Mutations in a minibinder against S-ribosylhomocysteine lyase

The target is S-ribosylhomocysteine lyase from Bacillota.

Target sequence: MERITSFSVDHTKLDKGIYISRVDDNLTTYDIRMTVPNLQPALDPKAAHTIEHIGATLLRNGEHKDKIIYFGPMGCMTGFYLITKELDLNQVIKIVRDIYDQISKWDQEIPGAKKEECGNYTFMDLNKAKESAKEFVNSKWHHQYHYL

Starting binder sequence: GEFTADVWEHINGGEMTVEMELNGRTRTFSLTKTRDDDDDAAEDLLDDMRDFLEDAADDDEAEMIDEIMDFYEDLIDDL

A model of the two together, with the target as the first chain:
Amino acid sequence: MERITSFSVDHTKLDKGIYISRVDDNLTTYDIRMTVPNLQPALDPKAAHTIEHIGATLLRNGEHKDKIIYFGPMGCMTGFYLITKELDLNQVIKIVRDIYDQISKWDQEIPGAKKEECGNYTFMDLNKAKESAKEFVNSKWHHQYHYL
Amino acid sequence: GEFTADVWEHINGGEMTVEMELNGRTRTFSLTKTRDDDDDAAEDLLDDMRDFLEDAADDDEAEMIDEIMDFYEDLIDDL
Repeated sequence: MERITSFSVDHTKLDKGIYISRVDDNLTTYDIRMTVPNLQPALDPKAAHTIEHIGATLLRNGEHKDKIIYFGPMGCMTGFYLITKELDLNQVIKIVRDIYDQISKWDQEIPGAKKEECGNYTFMDLNKAKESAKEFVNSKWHHQYHYL
Repeated sequence: GEFTADVWEHINGGEMTVEMELNGRTRTFSLTKTRDDDDDAAEDLLDDMRDFLEDAADDDEAEMIDEIMDFYEDLIDDL
């Protein structure tokens, strides 16, 4: 059985940062690793849900909206996946730093936090979302360049 | 062969620290920009980064160096 690309990455060598997880045709899946896997506490699930709502809103309304396919938390709560078309690592690092900086300073209502817009609208924590985003933006980020 | 450059960066306000590792060689670069903006320090840092990367690289890694330098030229301009 062929392993998927994310299972082939040695998570003991990952740090906080932005990584290419896999490329499928013109789609690239980015690993936004917000906590060091297995070494630091995972994200609070309410915070992650809140980050998802704010982040998706920012991305959907940003200059690259037509190139954003998906933004959502990892099941392990150590970061987010961002799926794009035709955005490279350099562009994604800038986009991610900008949206997480905005999340860290968010002073508005949480977008989509209503019964008719969300399956679990009370499962939110803006203060913890802002804390996690601020810690991430202020952290040392790791990324890699690869060539054949 | 496959080539990998590792980068660790920390940005805090107008301060930036970058550690780069290529082909077993490692170097750290730091910049502090003020509101009065003297770009000479930024240009010197970018020159030092390119010099390090070119010294550490094999001959066929030029595209990777250009990609890394494009990123830091843009980042420092926005800092």

Every structure and binding effect described here is computed, and none has been measured.

(1) L31->Y changes a residue in the binder's third strand that has no lasting contact with the target. In the prediction, the mutation seems to help binding. The tyrosine makes no lasting contact either, so the interface contacts do not explain the gain. This mutant becomes the parent, the design on which further mutations are made.

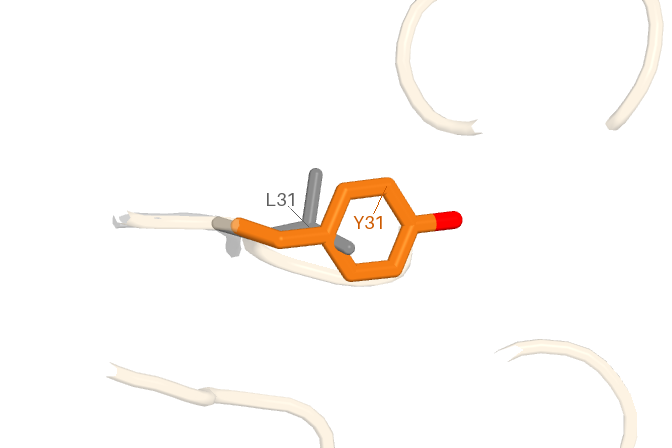
L31->Y, with the old side chain in gray and the new in orange; target residues, blue in close-ups, are too distant to appear here. Here and below, any dashes link polar atoms that lie close in one sampled model; only those that persist from model to model count as bonds in the text.

(2) E9->R + D74->L replaces two acidic binder residues. E9, in the first strand, forms a salt bridge with target R97 and a backbone hydrogen bond with target W141; D74, in the second helix, only grazes target K94. Incorporating both is predicted to reduce affinity sharply. R9 keeps the backbone bond but loses the salt bridge, and L74 finds no stable partner. A positive charge near target R97 is a likely cause, though the two mutations are not separated.

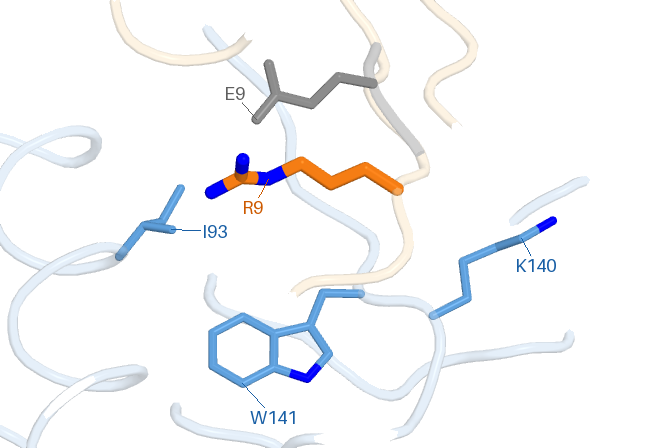
E9->R beside target I93, K140 and W141, with the old binder laid onto the new pose.

(3) D74->S changes only the binder aspartate that grazes target K94. Relative to the parent, the modelled mutant probably binds about the same. The serine forms a hydrogen bond with that lysine, perhaps gaining little over the bonds both groups could make with water. The parent is retained.

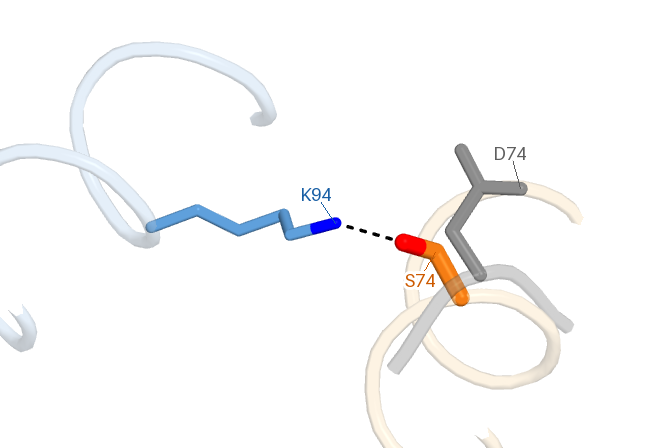
D74->S beside target K94.

(4) I11->Y enlarges a first-strand binder residue that rests against target R97. In the model, it renders the binder much less sticky toward the target. The tyrosine touches target R97 and V137, but binder T4, E63 and M64 lose contacts with target H146, Y147 and Y145, respectively. Accommodating the ring at one end of the interface may loosen the other.

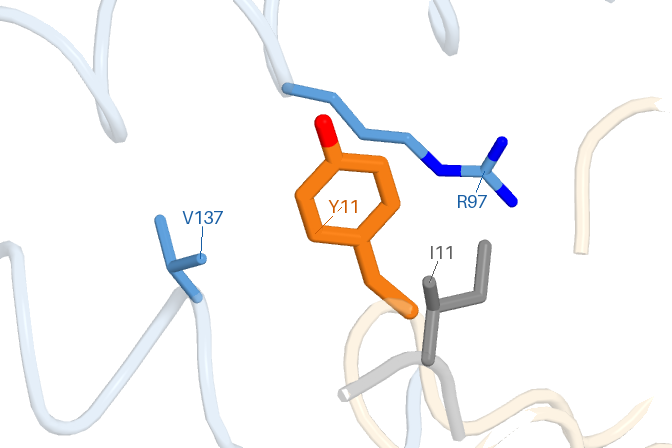
I11->Y beside target R97 and V137.

(5) E9->Y + I11->W puts aromatic rings at the two binder positions that meet target R97, one through a salt bridge and one through packing. Carrying both, the binder is expected to bind worse than the parent. Y9 preserves the backbone bond to target W141, but neither new side chain holds the arginine, which plausibly accounts for the decline.

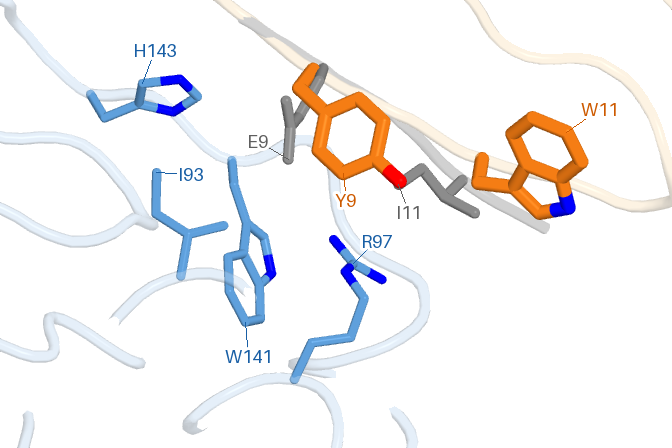
E9->Y + I11->W with target I93, R97, W141 and H143.

(6) W8->D replaces a binder tryptophan lying against target K140 and H142. By computation, this seems to hurt binding badly. The aspartate still touches target K140 but forms no salt bridge, and the contact with target H142 disappears. The broad ring apparently offers more here than a charge opposite to the lysine's.

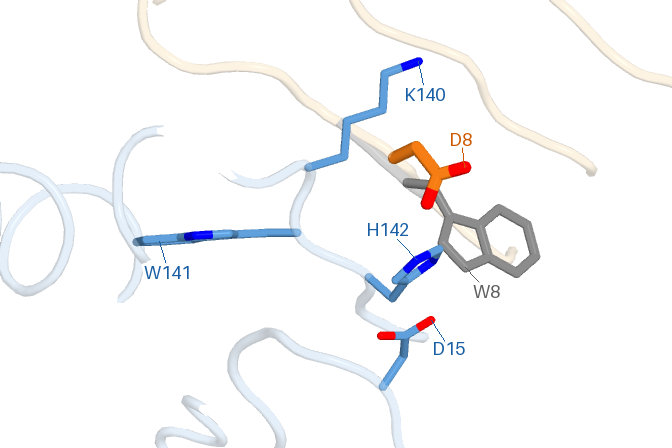
W8->D with target D15, K140, W141 and H142.

(7) I68->L + F71->I alters the binder's second helix, where I68 touches target Y145 and F71 touches target N90 and I93. Incorporating the pair is predicted to reduce affinity greatly. Both new residues reach target Y145, and I71 still meets target N90, but it misses I93. Binder E67 also loses its backbone hydrogen bond to target N90. Both replacements are hydrophobic, so shape probably matters, though neither can be blamed alone.

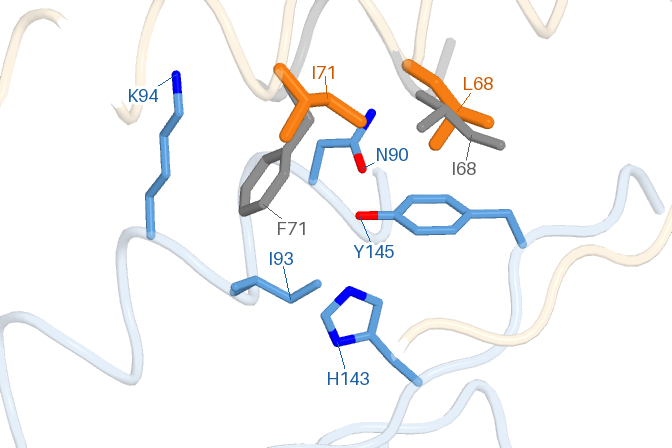
I68->L + F71->I with target N90, I93, K94, H143 and Y145.

(8) D6->N turns a first-strand binder aspartate, hydrogen-bonded to target H142 and Q144, into its amide. Relative to the parent, the modelled mutant probably binds better. Asparagine keeps both partners with almost the same shape. It drops the negative charge and adds a hydrogen-bond donor, which may suit these partners and lower the cost of shedding water. The mutant becomes the parent.

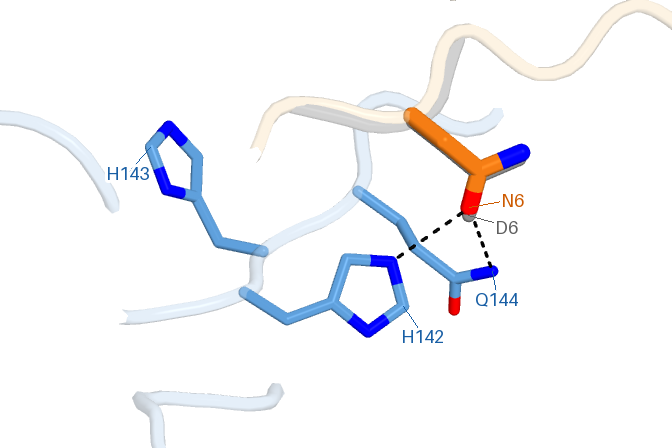
D6->N with target H142, H143 and Q144.

(9) I68->V + D78->L changes two residues of the binder's second helix. In the current parent, I68 touches target Y145 and D78 forms a salt bridge with target K94. In the model, the pair renders the binder far less sticky. V68 only brushes target Y145 and Y147, while L78 trades the salt bridge for packing against target I93 and K94. Looser packing at binder position 68, the missing charge pair, or both could be responsible.

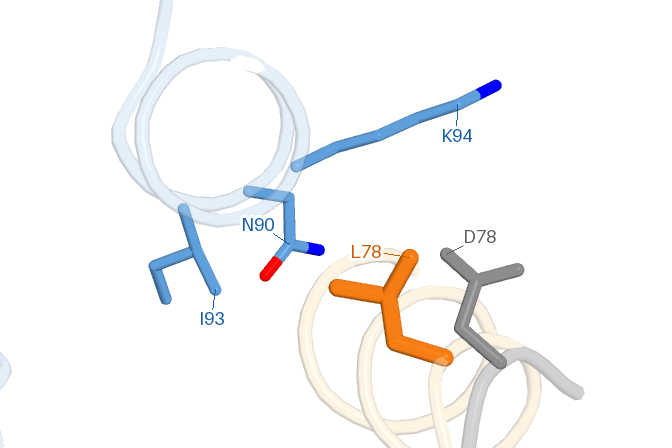
D78->L beside target N90, I93 and K94, with the old binder laid onto the new pose.

(10) E2->R reverses the charge of a binder loop residue that hydrogen-bonds to target H146 and lies against both H146 and L148. Carrying it, the binder is expected to bind much worse than the parent. Arginine keeps only the contact with target L148, and binder T4 also loses its hydrogen bond to target H146. The glutamate may secure this end of the binder by accepting a hydrogen bond from the histidine.

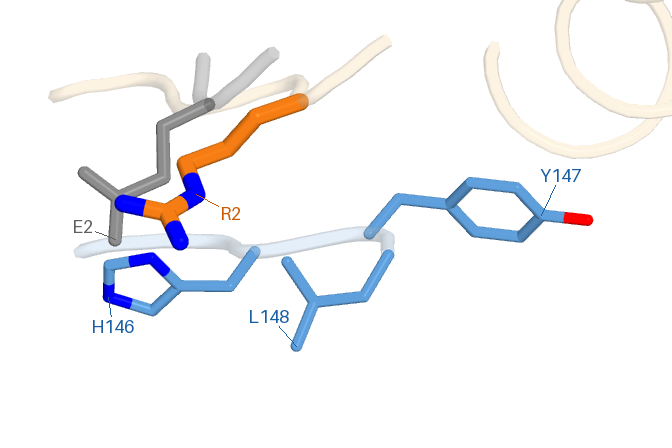
E2->R with target H146, Y147 and L148.

(11) I68->Y puts a ring in place of the binder isoleucine that touches target Y145. In the prediction, this seems to hurt binding severely. The tyrosine contacts target Y145 and Y147 and hydrogen-bonds to the latter, but binder M64 loses its contact with Y145 and binder E63 its contact with Y147. The larger residue probably makes its own contacts at its neighbours' expense.

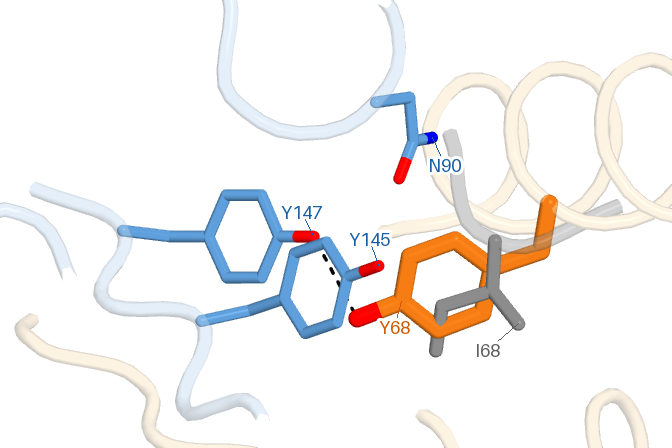
I68->Y with target N90, Y145 and Y147.

(12) E9->W + I11->D replaces the binder glutamate that pairs with target R97 and the backbone of W141, along with the isoleucine resting on that arginine. Incorporating both is predicted to reduce affinity steeply. W9 lies against target I93, R97 and W141 without the salt bridge or backbone bond, and D11 has no lasting contact. The strand slips by two residues, so that binder F3 pairs with target Y145 instead of Y147, and binder A5 with target H143. The original residues may help set the strand's alignment.

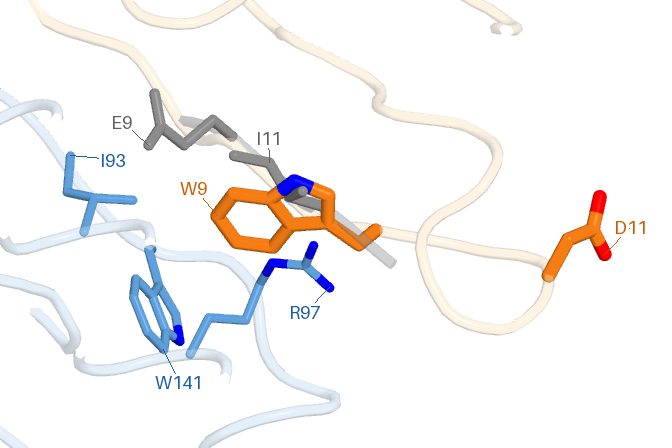
E9->W + I11->D beside target I93, R97 and W141, with the old binder laid onto the new pose.

(13) N6->I places a branched hydrocarbon where the binder hydrogen-bonds to target H142 and Q144. In the model, it renders the binder far less sticky. No reliable bound arrangement emerges, so new contacts cannot be assigned. An isoleucine side chain cannot make either hydrogen bond, which offers a plausible reason.

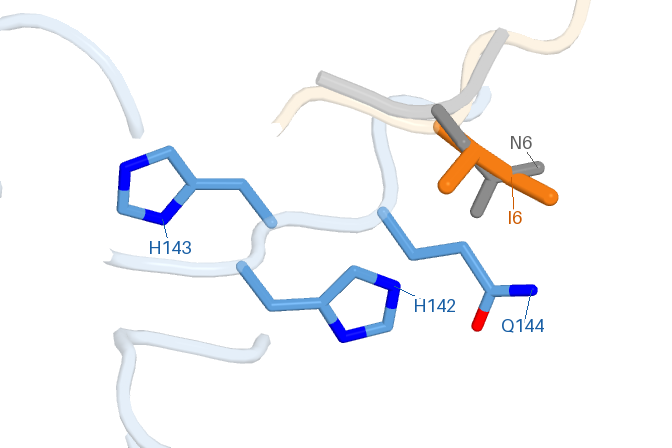
N6->I with target H142, H143 and Q144.

(14) W8->L substitutes a smaller hydrophobic residue for the binder ring spanning target K140 and H142. Carrying it, the binder is expected to bind much worse than the parent. Leucine retains only target H142, and a new salt bridge from binder E15 to target K140 does not make up the loss. Aspartate and leucine each keep just one of tryptophan's partners, suggesting that this position needs the breadth to cover both.

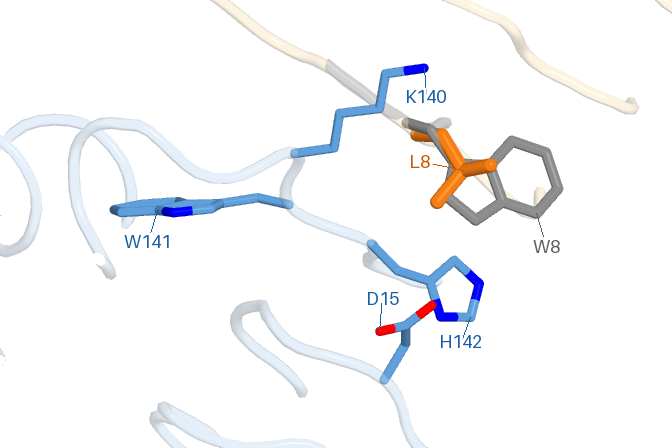
W8->L with target D15, K140, W141 and H142.

(15) N6->H exchanges the binder amide bonded to target H142 and Q144 for a polar ring. Relative to the parent, the modelled mutant probably binds far worse. Histidine touches both target residues but hydrogen-bonds only to H142, and binder T4 loses its bond to target H146. Polarity alone appears insufficient without the size and geometry to bond with both partners.

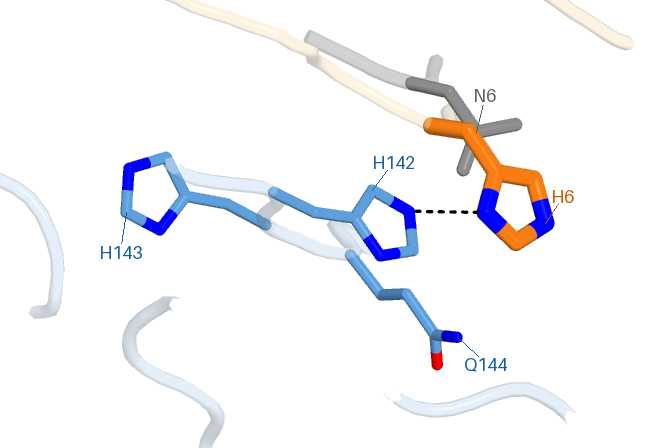
N6->H with target H142, H143 and Q144.

(16) F3->H + H10->Q changes both ends of the binder's first strand. F3 lies against target Y147 and pairs with its backbone; H10 hydrogen-bonds to the backbone of target N138 and touches target K140. In the model, the pair renders the binder stickier. All these contacts persist, and Q10 also touches target S139. The flexible glutamine may fit this loop more closely, but the gain cannot be assigned to either mutation. The mutant becomes the parent.

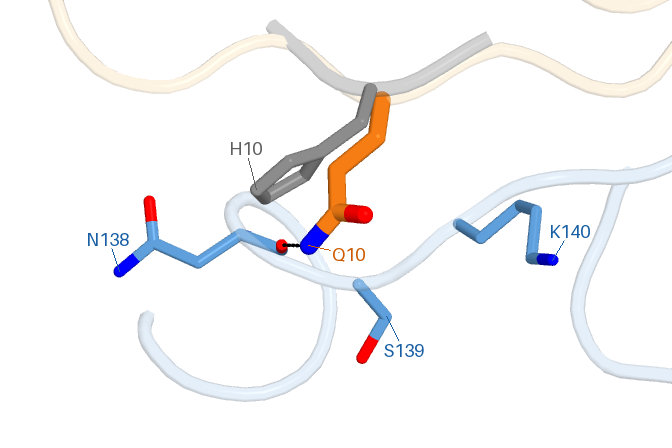
H10->Q with target N138, S139 and K140.

(17) E67->L + D70->T removes two charges from the binder's second helix. E67 lies against target Y145, hydrogen-bonds to target Y147 and makes a backbone hydrogen bond to target N90, while sitting near the like charge of target D88. Binder D70 only brushes N90. Carrying both mutations, the binder is expected to bind worse than the parent. L67 keeps target N90 and Y145 but loses the bond to Y147, and T70 has no lasting contact. The lost bond may outweigh any relief from repulsion, although T70 could contribute.

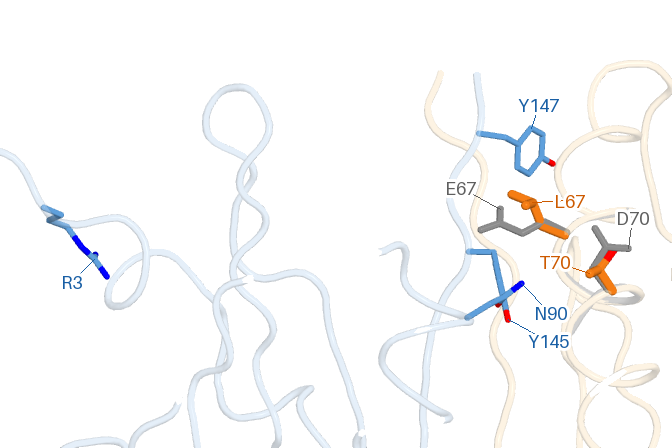
E67->L + D70->T with target R3, N90, Y145 and Y147.

(18) E67->F changes only the binder glutamate that meets target N90, Y145 and Y147 and sits near target D88. By computation, it seems to hurt binding. Phenylalanine lies against target D88, N90 and Y145 and keeps the backbone bond but, like leucine, loses the hydrogen bond to target Y147. That shared loss is a likely cause, though here the salt bridge between binder D78 and target K94 also disappears. The parent is retained.

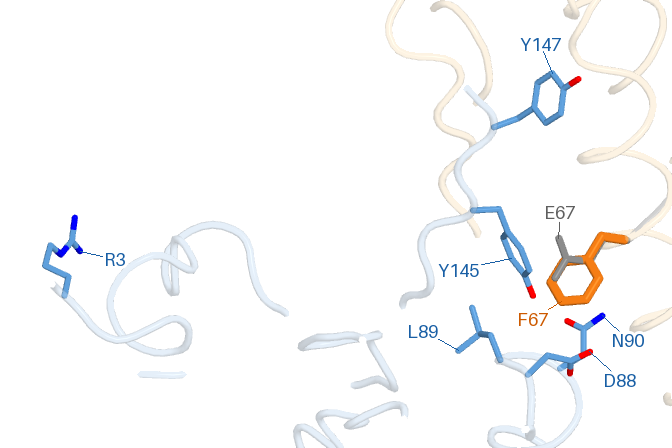
E67->F with target R3, D88, L89, N90, Y145 and Y147.

The best design is mutant 16, which carries L31->Y + D6->N + F3->H + H10->Q. It is predicted to bind far better than the starting binder, and its interface is modelled with confidence.

Final binder sequence: GEHTANVWEQINGGEMTVEMELNGRTRTFSYTKTRDDDDDAAEDLLDDMRDFLEDAADDDEAEMIDEIMDFYEDLIDDL

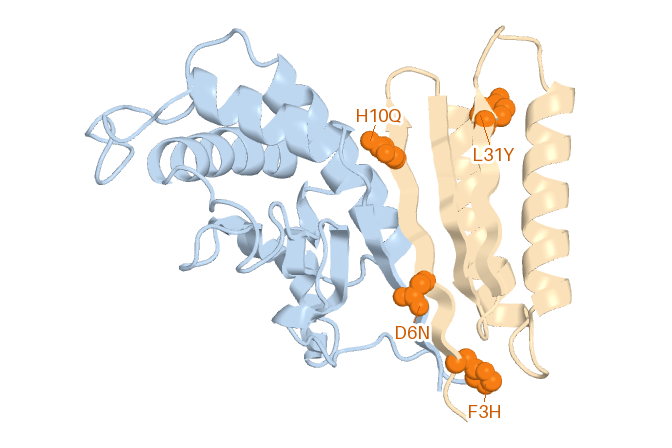
The whole final complex, with the target in pale blue, the binder in pale orange and the side chains that differ from the start as orange spheres.

The predictions favor a binder whose first strand pairs through the backbone at positions 3, 5, 7 and 9 with target Y147, Y145, H143 and W141. Along this edge they prefer glutamate at 2 for target H146, a compact neutral amide at 6 for target H142 and Q144, and a broad aromatic ring at 8 across target K140 and H142. Target R97 is best met by isoleucine at 11 and, judging from paired mutations, glutamate at 9. Histidine at 3 and glutamine at 10 are favored together, and tyrosine at 31 helps without a lasting target contact.

On the binder's second helix, the predictions favor a hydrogen-bonding glutamate at 67 for target Y147 and a medium-sized isoleucine at 68 against target Y145. Paired mutations also support keeping phenylalanine at 71 against target N90 and I93, and aspartate at 78 opposite target K94. They disfavor replacing hydrogen-bonding or salt-bridging side chains with hydrophobic ones, reversing the charge at binder positions 2 or 9, shrinking position 8, and adding bulky rings at 11 or 68, where new local contacts come with losses elsewhere in the interface.